# Reading a nanobody interface on D-ribose pyranase

An aspartate sits in a short, arginine-rich helical stretch of bacterial D-ribose pyranase, a negative charge among positive neighbors. This enzyme is our target, and the binder is a 112-residue nanobody. All structures and outcomes here are computed, so experiments could show different effects on binding.

Target sequence: MLKHIDPILSPELLYALRAMGHRHDIAIVDANFPCDGGDDRLIRLDGVDGPRALEAIIGVFPLEEQEPHVAWRMIAENDPAKILPVFKDYASVLEKSEGKPIELTAVEPDNFKDRVRAAHTVVVTGERRFYGGVILRKGVIAPE

Starting nanobody: EVQLVESGGGLVQAGGSLRLSCVASGITYEIPAAAWYRQPPGNERDWVATINSRRTELADSVKGRFTVSRDNAKNTLYLQMNSLEPEDTATYYCWDVTSDIWGQGTLVTVSS

Computed backbone of the complex, before any changes:
């Protein structure tokens, strides 16, 4: 274990997070999410739900601040206004981390899948709730 | 404004090759990830290939026949299509993940 580092951040996940550059995306996906096999981007946290994985990741991951959209979720049940409990959990984790509300931009499930394909890193969790994915864009840490 | 313009489409005989280009303009950064999609006549859009900073990924239906590459100095994405089949007939689109912008598309017709 490391000081100030959440213990669920495995060596593989820490490596991926550090290797990500500005404007690279990380996807955190639910246990039912279709992931292509043999993909070396995939990091499995099977015993961890989505909000717990997000909490650990956002604790070390600088969220982008200079773009209009920095976090994405799926539209659930063909209704962009529908707010599922899993979306509330993700929003709560992000707000606590960032000290302000962070919008989860709602996109069609097919667009979300496309964004996961394009992501630098994909974290597969044990999240059992439908539509239980979130994507984050990496920002920068400004010099002092 | 970000714009994507595809080119290189046309009519080709089965077994032939084409190279598609997608030129991005109006951006202030190197594109971290981009993709090619195609829409066959009368059908829904299908994913073809994705390129990001770590790897390229191709749909199973085009593996071994297509390759994707880019030239970051020119902000250009390429799709090399070899051993073309009539089933590859479609309008081909490029997509920039960062800007969420799609090109207008370029038509590829593969004759038997």
């Amino acid at each position: 274990m490391l000081k100030h580092i959440d213990p669920i951040l495995s060596p593989e996940l820490l490596y991926a997070l550090r290797a990500m550059g500005h404007r690279h995306d990380i996807a955190i996906v639910d246990a039912n999410f279709p992931c292509d096999g043999g993909d070396d981007r995939l990091i499995r946290l099977d015993g961890v739900d989505g909000p717990r994985a997000l909490e650990a990741i956002i604790g070390v991951f600088p969220l982008e601040e200079q773009e209009p959209h920095v976090a994405w979720r799926m539209i659930a049940e063909n209704d962009p206004a529908k707010i599922l409990p899993v979306f509330k959990d993700y929003a709560s984790v992000l707000e606590k981390s960032e000290g302000k509300p962070i919008e989860l931009t709602a996109v069609e499930p097919d667009n979300f899948k496309d964004r996961v394909r394009a992501a630098h890193t994909v974290v597969v969790t044990g999240e059992r709730r439908f539509y239980g994915g979130v994507i984050l864009r990496k920002g920068v840490i400004a010099p002092e | 404004e970000v714009q994507l313009v595809e080119s290189g489409g046309g009519l080709v005989q089965a077994g032939g090759s084409l190279r598609l280009s997608c030129v991005a303009s109006g951006i202030t950064y190197e594109i971290p990830a981009a993709a090619w999609y195609r829409q066959p006549p009368g059908n829904e859009r299908d994913w073809v290939a994705t390129i990001n900073s770590r790897r390229t990924e191709l749909a199973d239906s085009v593996k071994g026949r297509f390759t994707v590459s880019r030239d970051n100095a020119k902000n250009t994405l390429y799709l090399q299509m070899n051993s073309l089949e009539p089933e590859d007939t479609a309008t081909y689109y490029c997509w920039d993940v960062t800007s969420d912008i799609w090109g207008q598309g370029t038509l590829v017709t593969v004759s038997s």

Numbering runs sequentially along each chain, without an antibody scheme. The aspartate is the target's D114, and in the starting model the binder surrounds it with framework residues Y37 and R45 and with W95 of CDR3, the third binding loop. The target's R115, R117, A118 and A119 follow it along the helix.

Elsewhere, CDR1 lies against the target's strand residues R23 and H24, while CDR2 faces a mixed patch formed by the target's D36, D39, R41 and H120. Each design below modifies the best design so far, initially the starting nanobody, and every replacement is in the binder.

## 1. Y29->P

Y29->P scores below the starting nanobody and is dropped. The CDR1 tyrosine rests against the target's R23, and with proline the complex cannot be modelled reliably. Proline removes the aromatic surface and restricts the backbone, and either change could be responsible.

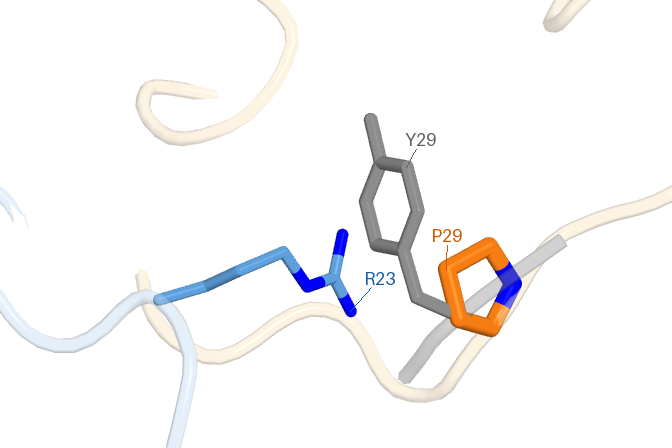
Y29->P beside the target's R23, with the old side chain in gray, the new one in orange and target residues in blue. Dashes in these pictures mark polar contacts in a single prediction; the text follows the consensus of the predictions, so the two can differ.

## 2. S53->Y

With S53->Y, the design scores far below the starting nanobody. This CDR2 serine only grazes the target's H24 and H120, and the tyrosine variant has no dependable binding geometry. A large, rigid ring may not fit beside those histidines. Serine stays.

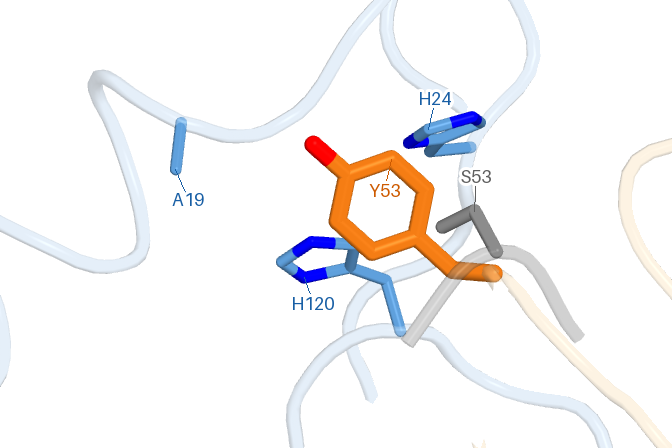
S53->Y with the target's A19, H24 and H120.

## 3. S53->E

S53->E scores about level with the starting nanobody. Where serine makes only glancing contact, glutamate lies against the target's H24 and hydrogen bonds to it. The cost of taking a carboxylate partly out of water may cancel that gain, and the replacement is not kept.

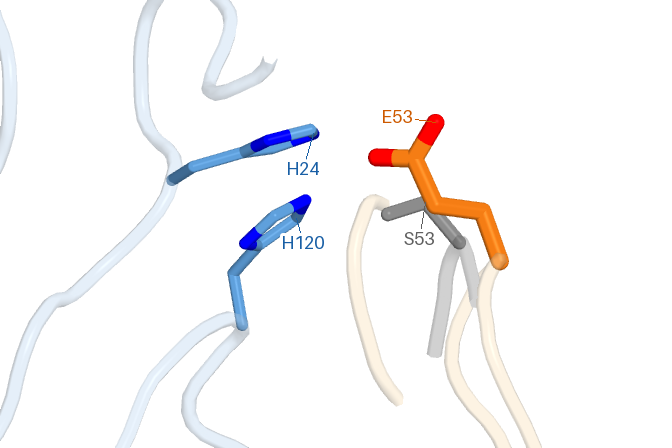
S53->E near the target's H24 and H120.

## 4. Y29->H/A33->S/R55->Q

Together, Y29->H/A33->S/R55->Q score far below the starting nanobody and are discarded. In the original CDR1, Y29 meets the target's R23 and A33 meets its A118. In CDR2, R55 forms a salt bridge with the target's D39 while pressing against the like-charged R41. The variant's placement is too uncertain to reveal new contacts, and no single replacement can be blamed.

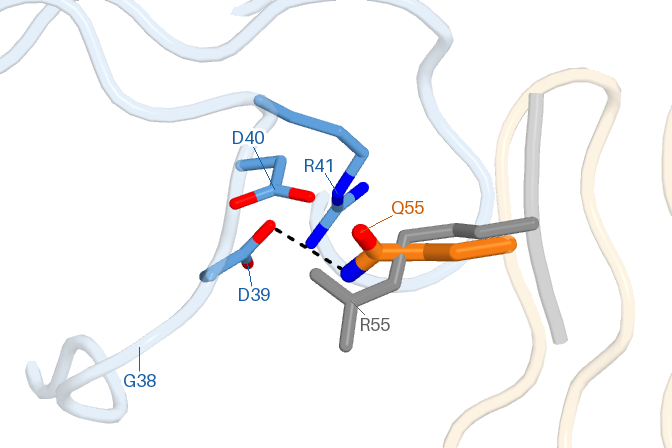
R55->Q with the target's D39, R41 and their neighbors.

## 5. S53->G

The S53->G design scores far below the starting nanobody, so serine remains. Its light touch on the target's H24 and H120 hardly explains such a loss, and the variant yields no trustworthy complex. Glycine allows many more backbone conformations, so one possibility is that CDR2 loses its shape.

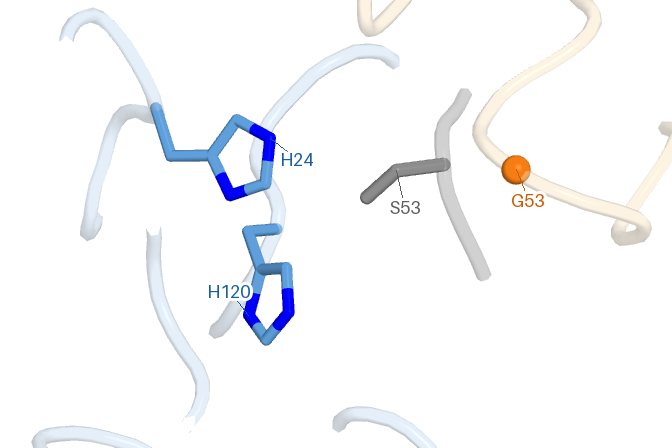
S53->G beside the target's H24 and H120.

## 6. Y29->W/T98->P/D100->N

Y29->W/T98->P/D100->N scores far below the starting nanobody and is set aside. Besides altering the ring against the target's R23, it changes CDR3, where the backbone of T98 hydrogen bonds to the target's R137 and D100 pairs with its R115.

The new arrangement is uncertain. Proline could distort the loop, asparagine lacks the charge for a salt bridge, and tryptophan needs more room, but these effects cannot be separated here.

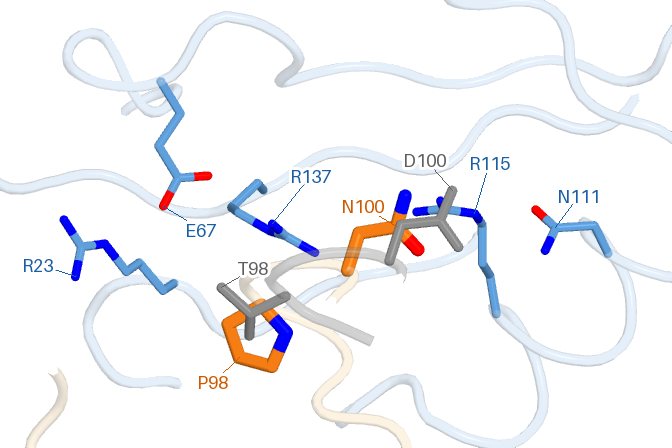
T98->P/D100->N with target residues including R23, R115 and R137.

## 7. P32->I/R54->T/R55->I

P32->I/R54->T/R55->I scores above the starting nanobody and becomes the best design so far. In CDR1, isoleucine keeps proline's contacts with the target's R23 and H24. In CDR2, T54 only brushes the target's H120, giving up arginine's hydrogen bond to that residue's backbone and its contact with R41. I55 still leans on the target's R41 but has no salt bridge to D39.

A design can therefore improve while losing attractive interactions. Removing positive charge near the target's R41 may outweigh those losses, although the credit belongs to the set as a whole.

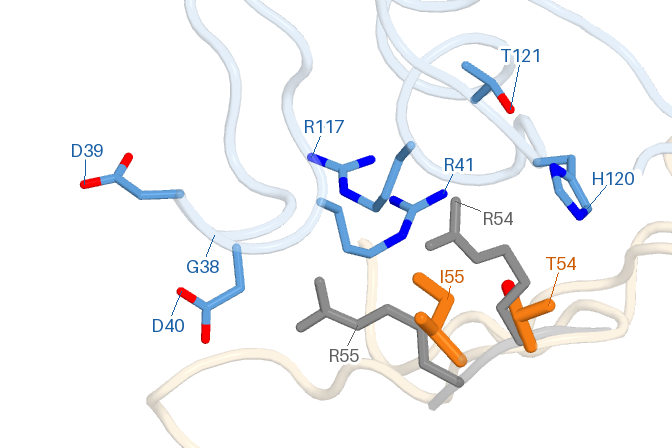
R54->T/R55->I with target residues including D39, R41, R117 and H120.

## 8. I55->H

I55->H scores above design 7 and is carried forward. Isoleucine's contact with the target's R41 gives way to faint contacts between histidine and the target's D39 and R117. These alone do not explain the gain. A polar, mostly neutral ring may suit such charged surroundings better than a hydrocarbon does, without the full positive charge of the original arginine.

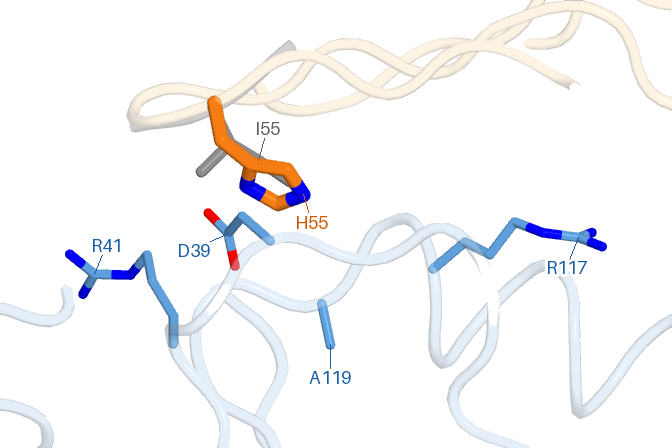
I55->H among the target's D39, R41, R117 and A119.

## 9. S99->D

Adding S99->D gives a design that scores above design 8, making it the best design so far. The CDR3 serine has no consistent partner, whereas aspartate forms a salt bridge with the target's R23.

Other contacts shift too. The binder's E57 gains a salt bridge to the target's R117, V97 takes over from W95 against the target's R115, and I32 loses contact with the target's H24. The charge pair at R23 is the simplest explanation, though these adjustments may contribute.

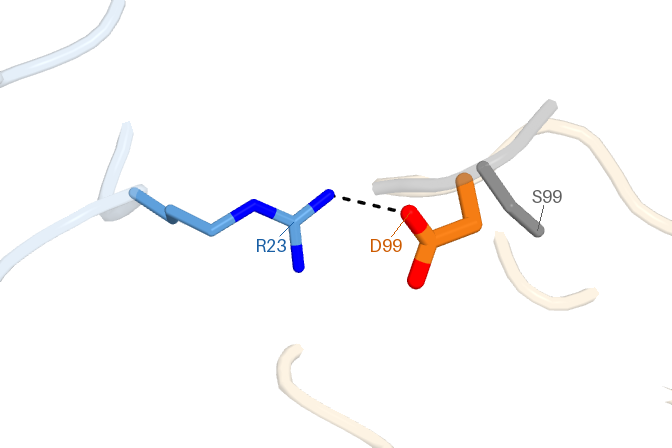
S99->D with the target's R23.

## 10. N52->S/S53->T/D99->S

The combination N52->S/S53->T/D99->S scores below design 9 and is not kept. In CDR2, N52 hydrogen bonds to the backbone of the target's A118 and A119, which the shorter serine scarcely reaches. T53, like serine, skims the target's H24 and H120.

Reverting position 99 removes the salt bridge to the target's R23. The binder's Y29, I32 and W95 regain contact with the target's R23, H24 and R115, respectively, while V97 leaves R115. The lost polar interactions plausibly account for the decline, in unknown shares.

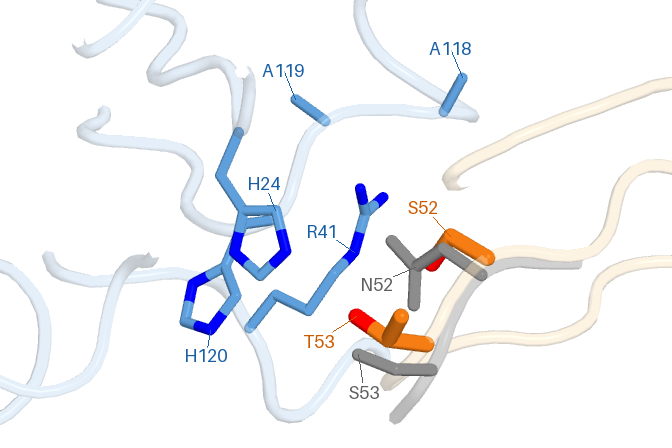
N52->S/S53->T with target residues including H24, A118, A119 and H120.

## 11. T50->E

T50->E scores far below design 9, so threonine stays. This CDR2 residue fits against the target's R117 and A118. Glutamate keeps the R117 contact and forms a salt bridge with the target's R41, but loses A118. Meanwhile, the binder's E57 loses both its packing and its salt bridge with the target's R117.

A longer, charged side chain probably disrupts a snug arrangement here. Always weigh a new salt bridge against what it displaces.

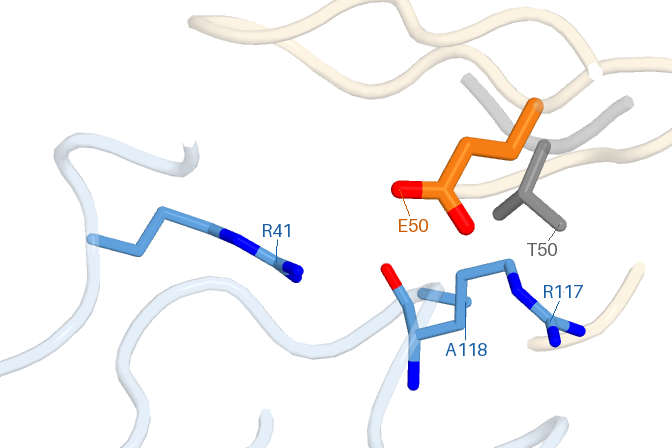
T50->E with the target's R41, R117 and A118.

## 12. A33->Y/N52->M/W95->H

With A33->Y/N52->M/W95->H, the nanobody scores far below design 9, which remains the best design so far. The original residues all engage the target's helix: A33 touches A118, N52 bonds to the backbone of A118 and A119, and W95 lies against D114.

No reliable complex emerges for the variant. Crowding by tyrosine, methionine's inability to replace the amide's hydrogen bonds, and histidine's smaller surface are all possible causes.

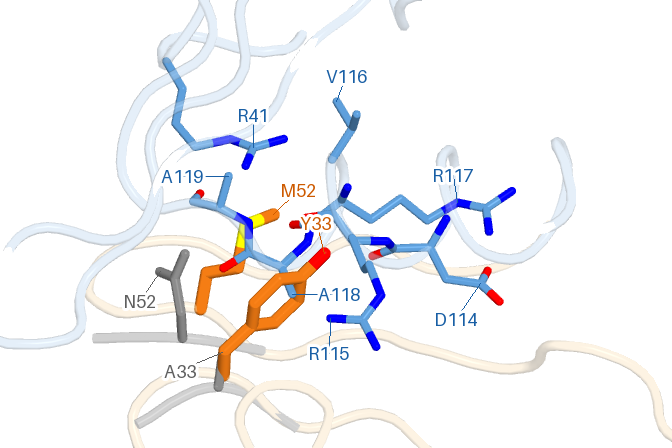
A33->Y/N52->M, laid onto the earlier design's pose, with the target's R41 and D114 through A119.

## 13. S53->E

Made in design 9, S53->E scores about the same as its parent and is not adopted. Glutamate again trades serine's slight contacts for a hydrogen bond to the target's H24. As in design 3, an extra bond in the model brings no clear advantage.

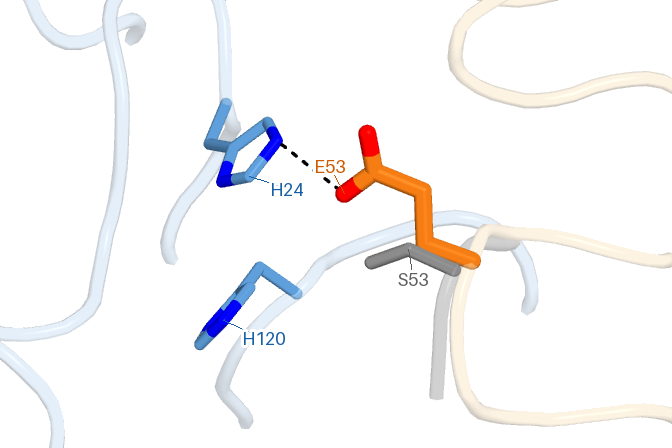
S53->E with the target's H24 and H120.

## 14. Y29->P

Y29->P scores roughly even with design 9, and tyrosine is retained. Neither side chain holds a persistent contact with the target here. In design 1, the same replacement is harmful when tyrosine rests on the target's R23, which suggests that its cost depends on whether this part of CDR1 is engaged.

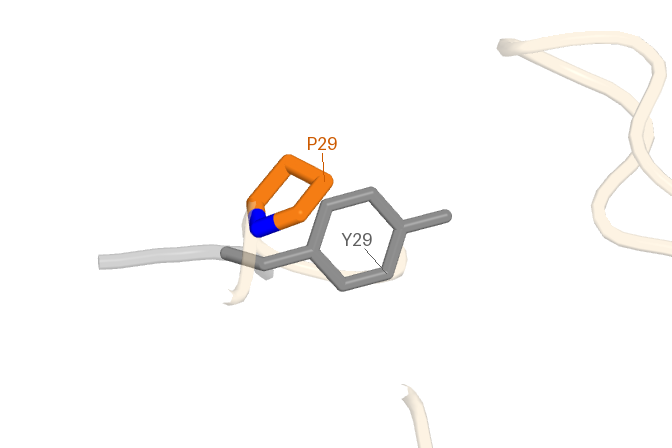
Y29->P, with no target residue near enough to be drawn.

## 15. I32->Y

The I32->Y variant scores below design 9 and is dropped. Isoleucine sits against the target's R23, whereas tyrosine settles against its H24 and H120. Both proline and isoleucine at this position contact R23, so a compact nonpolar side chain may fit that arginine better than a long aromatic one.

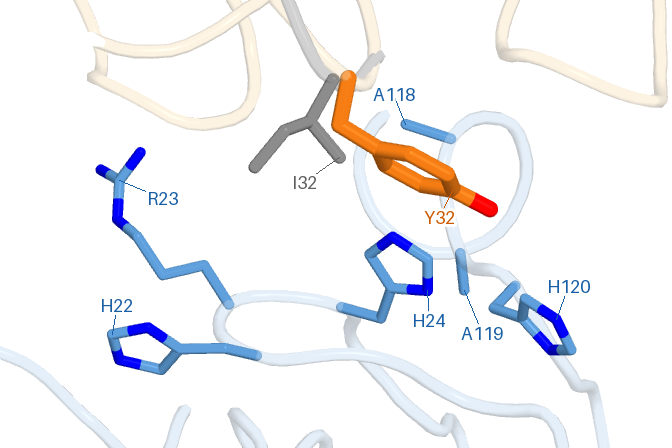
I32->Y with target residues including R23, H24 and H120.

## 16. T56->S

T56->S scores on a par with design 9 and is not carried forward. Neither residue at this CDR2 position has a steady partner on the target. The neighboring E57 loses its salt bridge to the target's R117 with little consequence, so losing that bridge alone is unlikely to explain design 11.

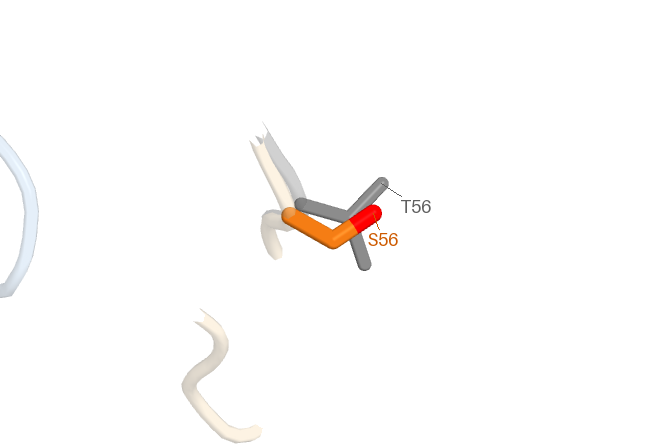
T56->S, with no target residue close enough to appear.

## 17. N52->L

N52->L scores far below design 9 and is rejected. Leucine contacts the target's R41 and A118 but cannot reproduce asparagine's hydrogen bonds to the backbone of A118 and A119. The binder's Y29 also returns to the target's R23, and E57 loses its bridge to the target's R117.

Leucine and asparagine are similar in size, so the amide's hydrogen bonding is probably what matters. That reading also fits the serine and methionine variants, although those carry other replacements.

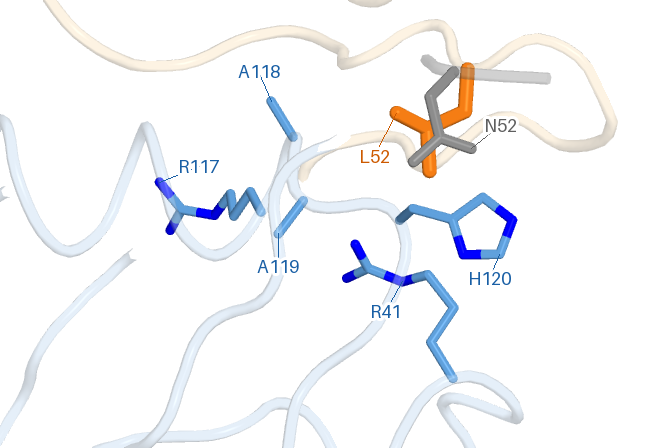
N52->L with target residues including R41, A118 and A119.

## What this target wants from a binder

Design 9 is the best overall, carrying P32->I/R54->T/R55->H/S99->D. It scores far above the starting nanobody, and its interface is predicted with confidence.

Final nanobody: EVQLVESGGGLVQAGGSLRLSCVASGITYEIIAAAWYRQPPGNERDWVATINSTHTELADSVKGRFTVSRDNAKNTLYLQMNSLEPEDTATYYCWDVTDDIWGQGTLVTVSS

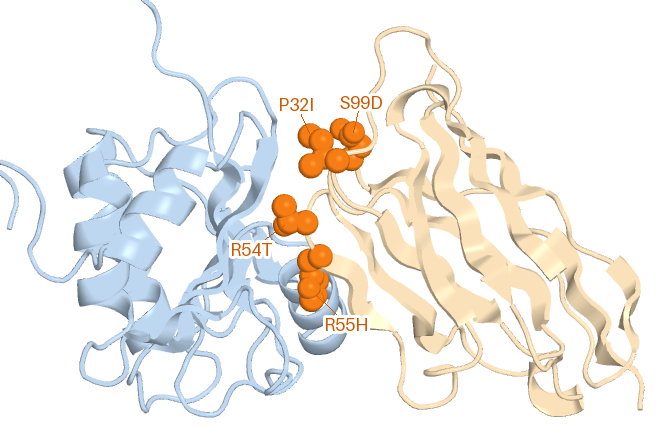
The whole final complex, with the target in pale blue, the binder in pale orange and side chains that differ from the start as orange spheres.

Along the target's helix, the predictions favor a close fit. The binder's A33, T50 and V97 offer compact side chains to A118, and N52 supplies an amide to the backbone of A118 and A119. The binder's aromatic Y37 and W95 meet the target's D114, and W47 meets its R117, although none of these rings is tested alone.

Near the target's R23, the predictions favor an aspartate at binder position 99 and a compact nonpolar residue at 32, with the backbone of T98 bonding to the target's R137. Near the target's R41, they favor a CDR2 with less positive charge and histidine at 55, which in the final model rests against R41 and hydrogen bonds to it. The binder's E57 and K63 add salt bridges to the target's R117 and D36, respectively.

The predictions argue against glutamate at binder position 50, leucine at 52, tyrosine at 32, and glycine or tyrosine at 53. Glutamate at 53, serine at 56 and, once that position is disengaged, proline at 29 are tolerated without benefit. Overall, they favor matching the target's charges where doing so leaves the close fit and hydrogen bonds around its A118 intact.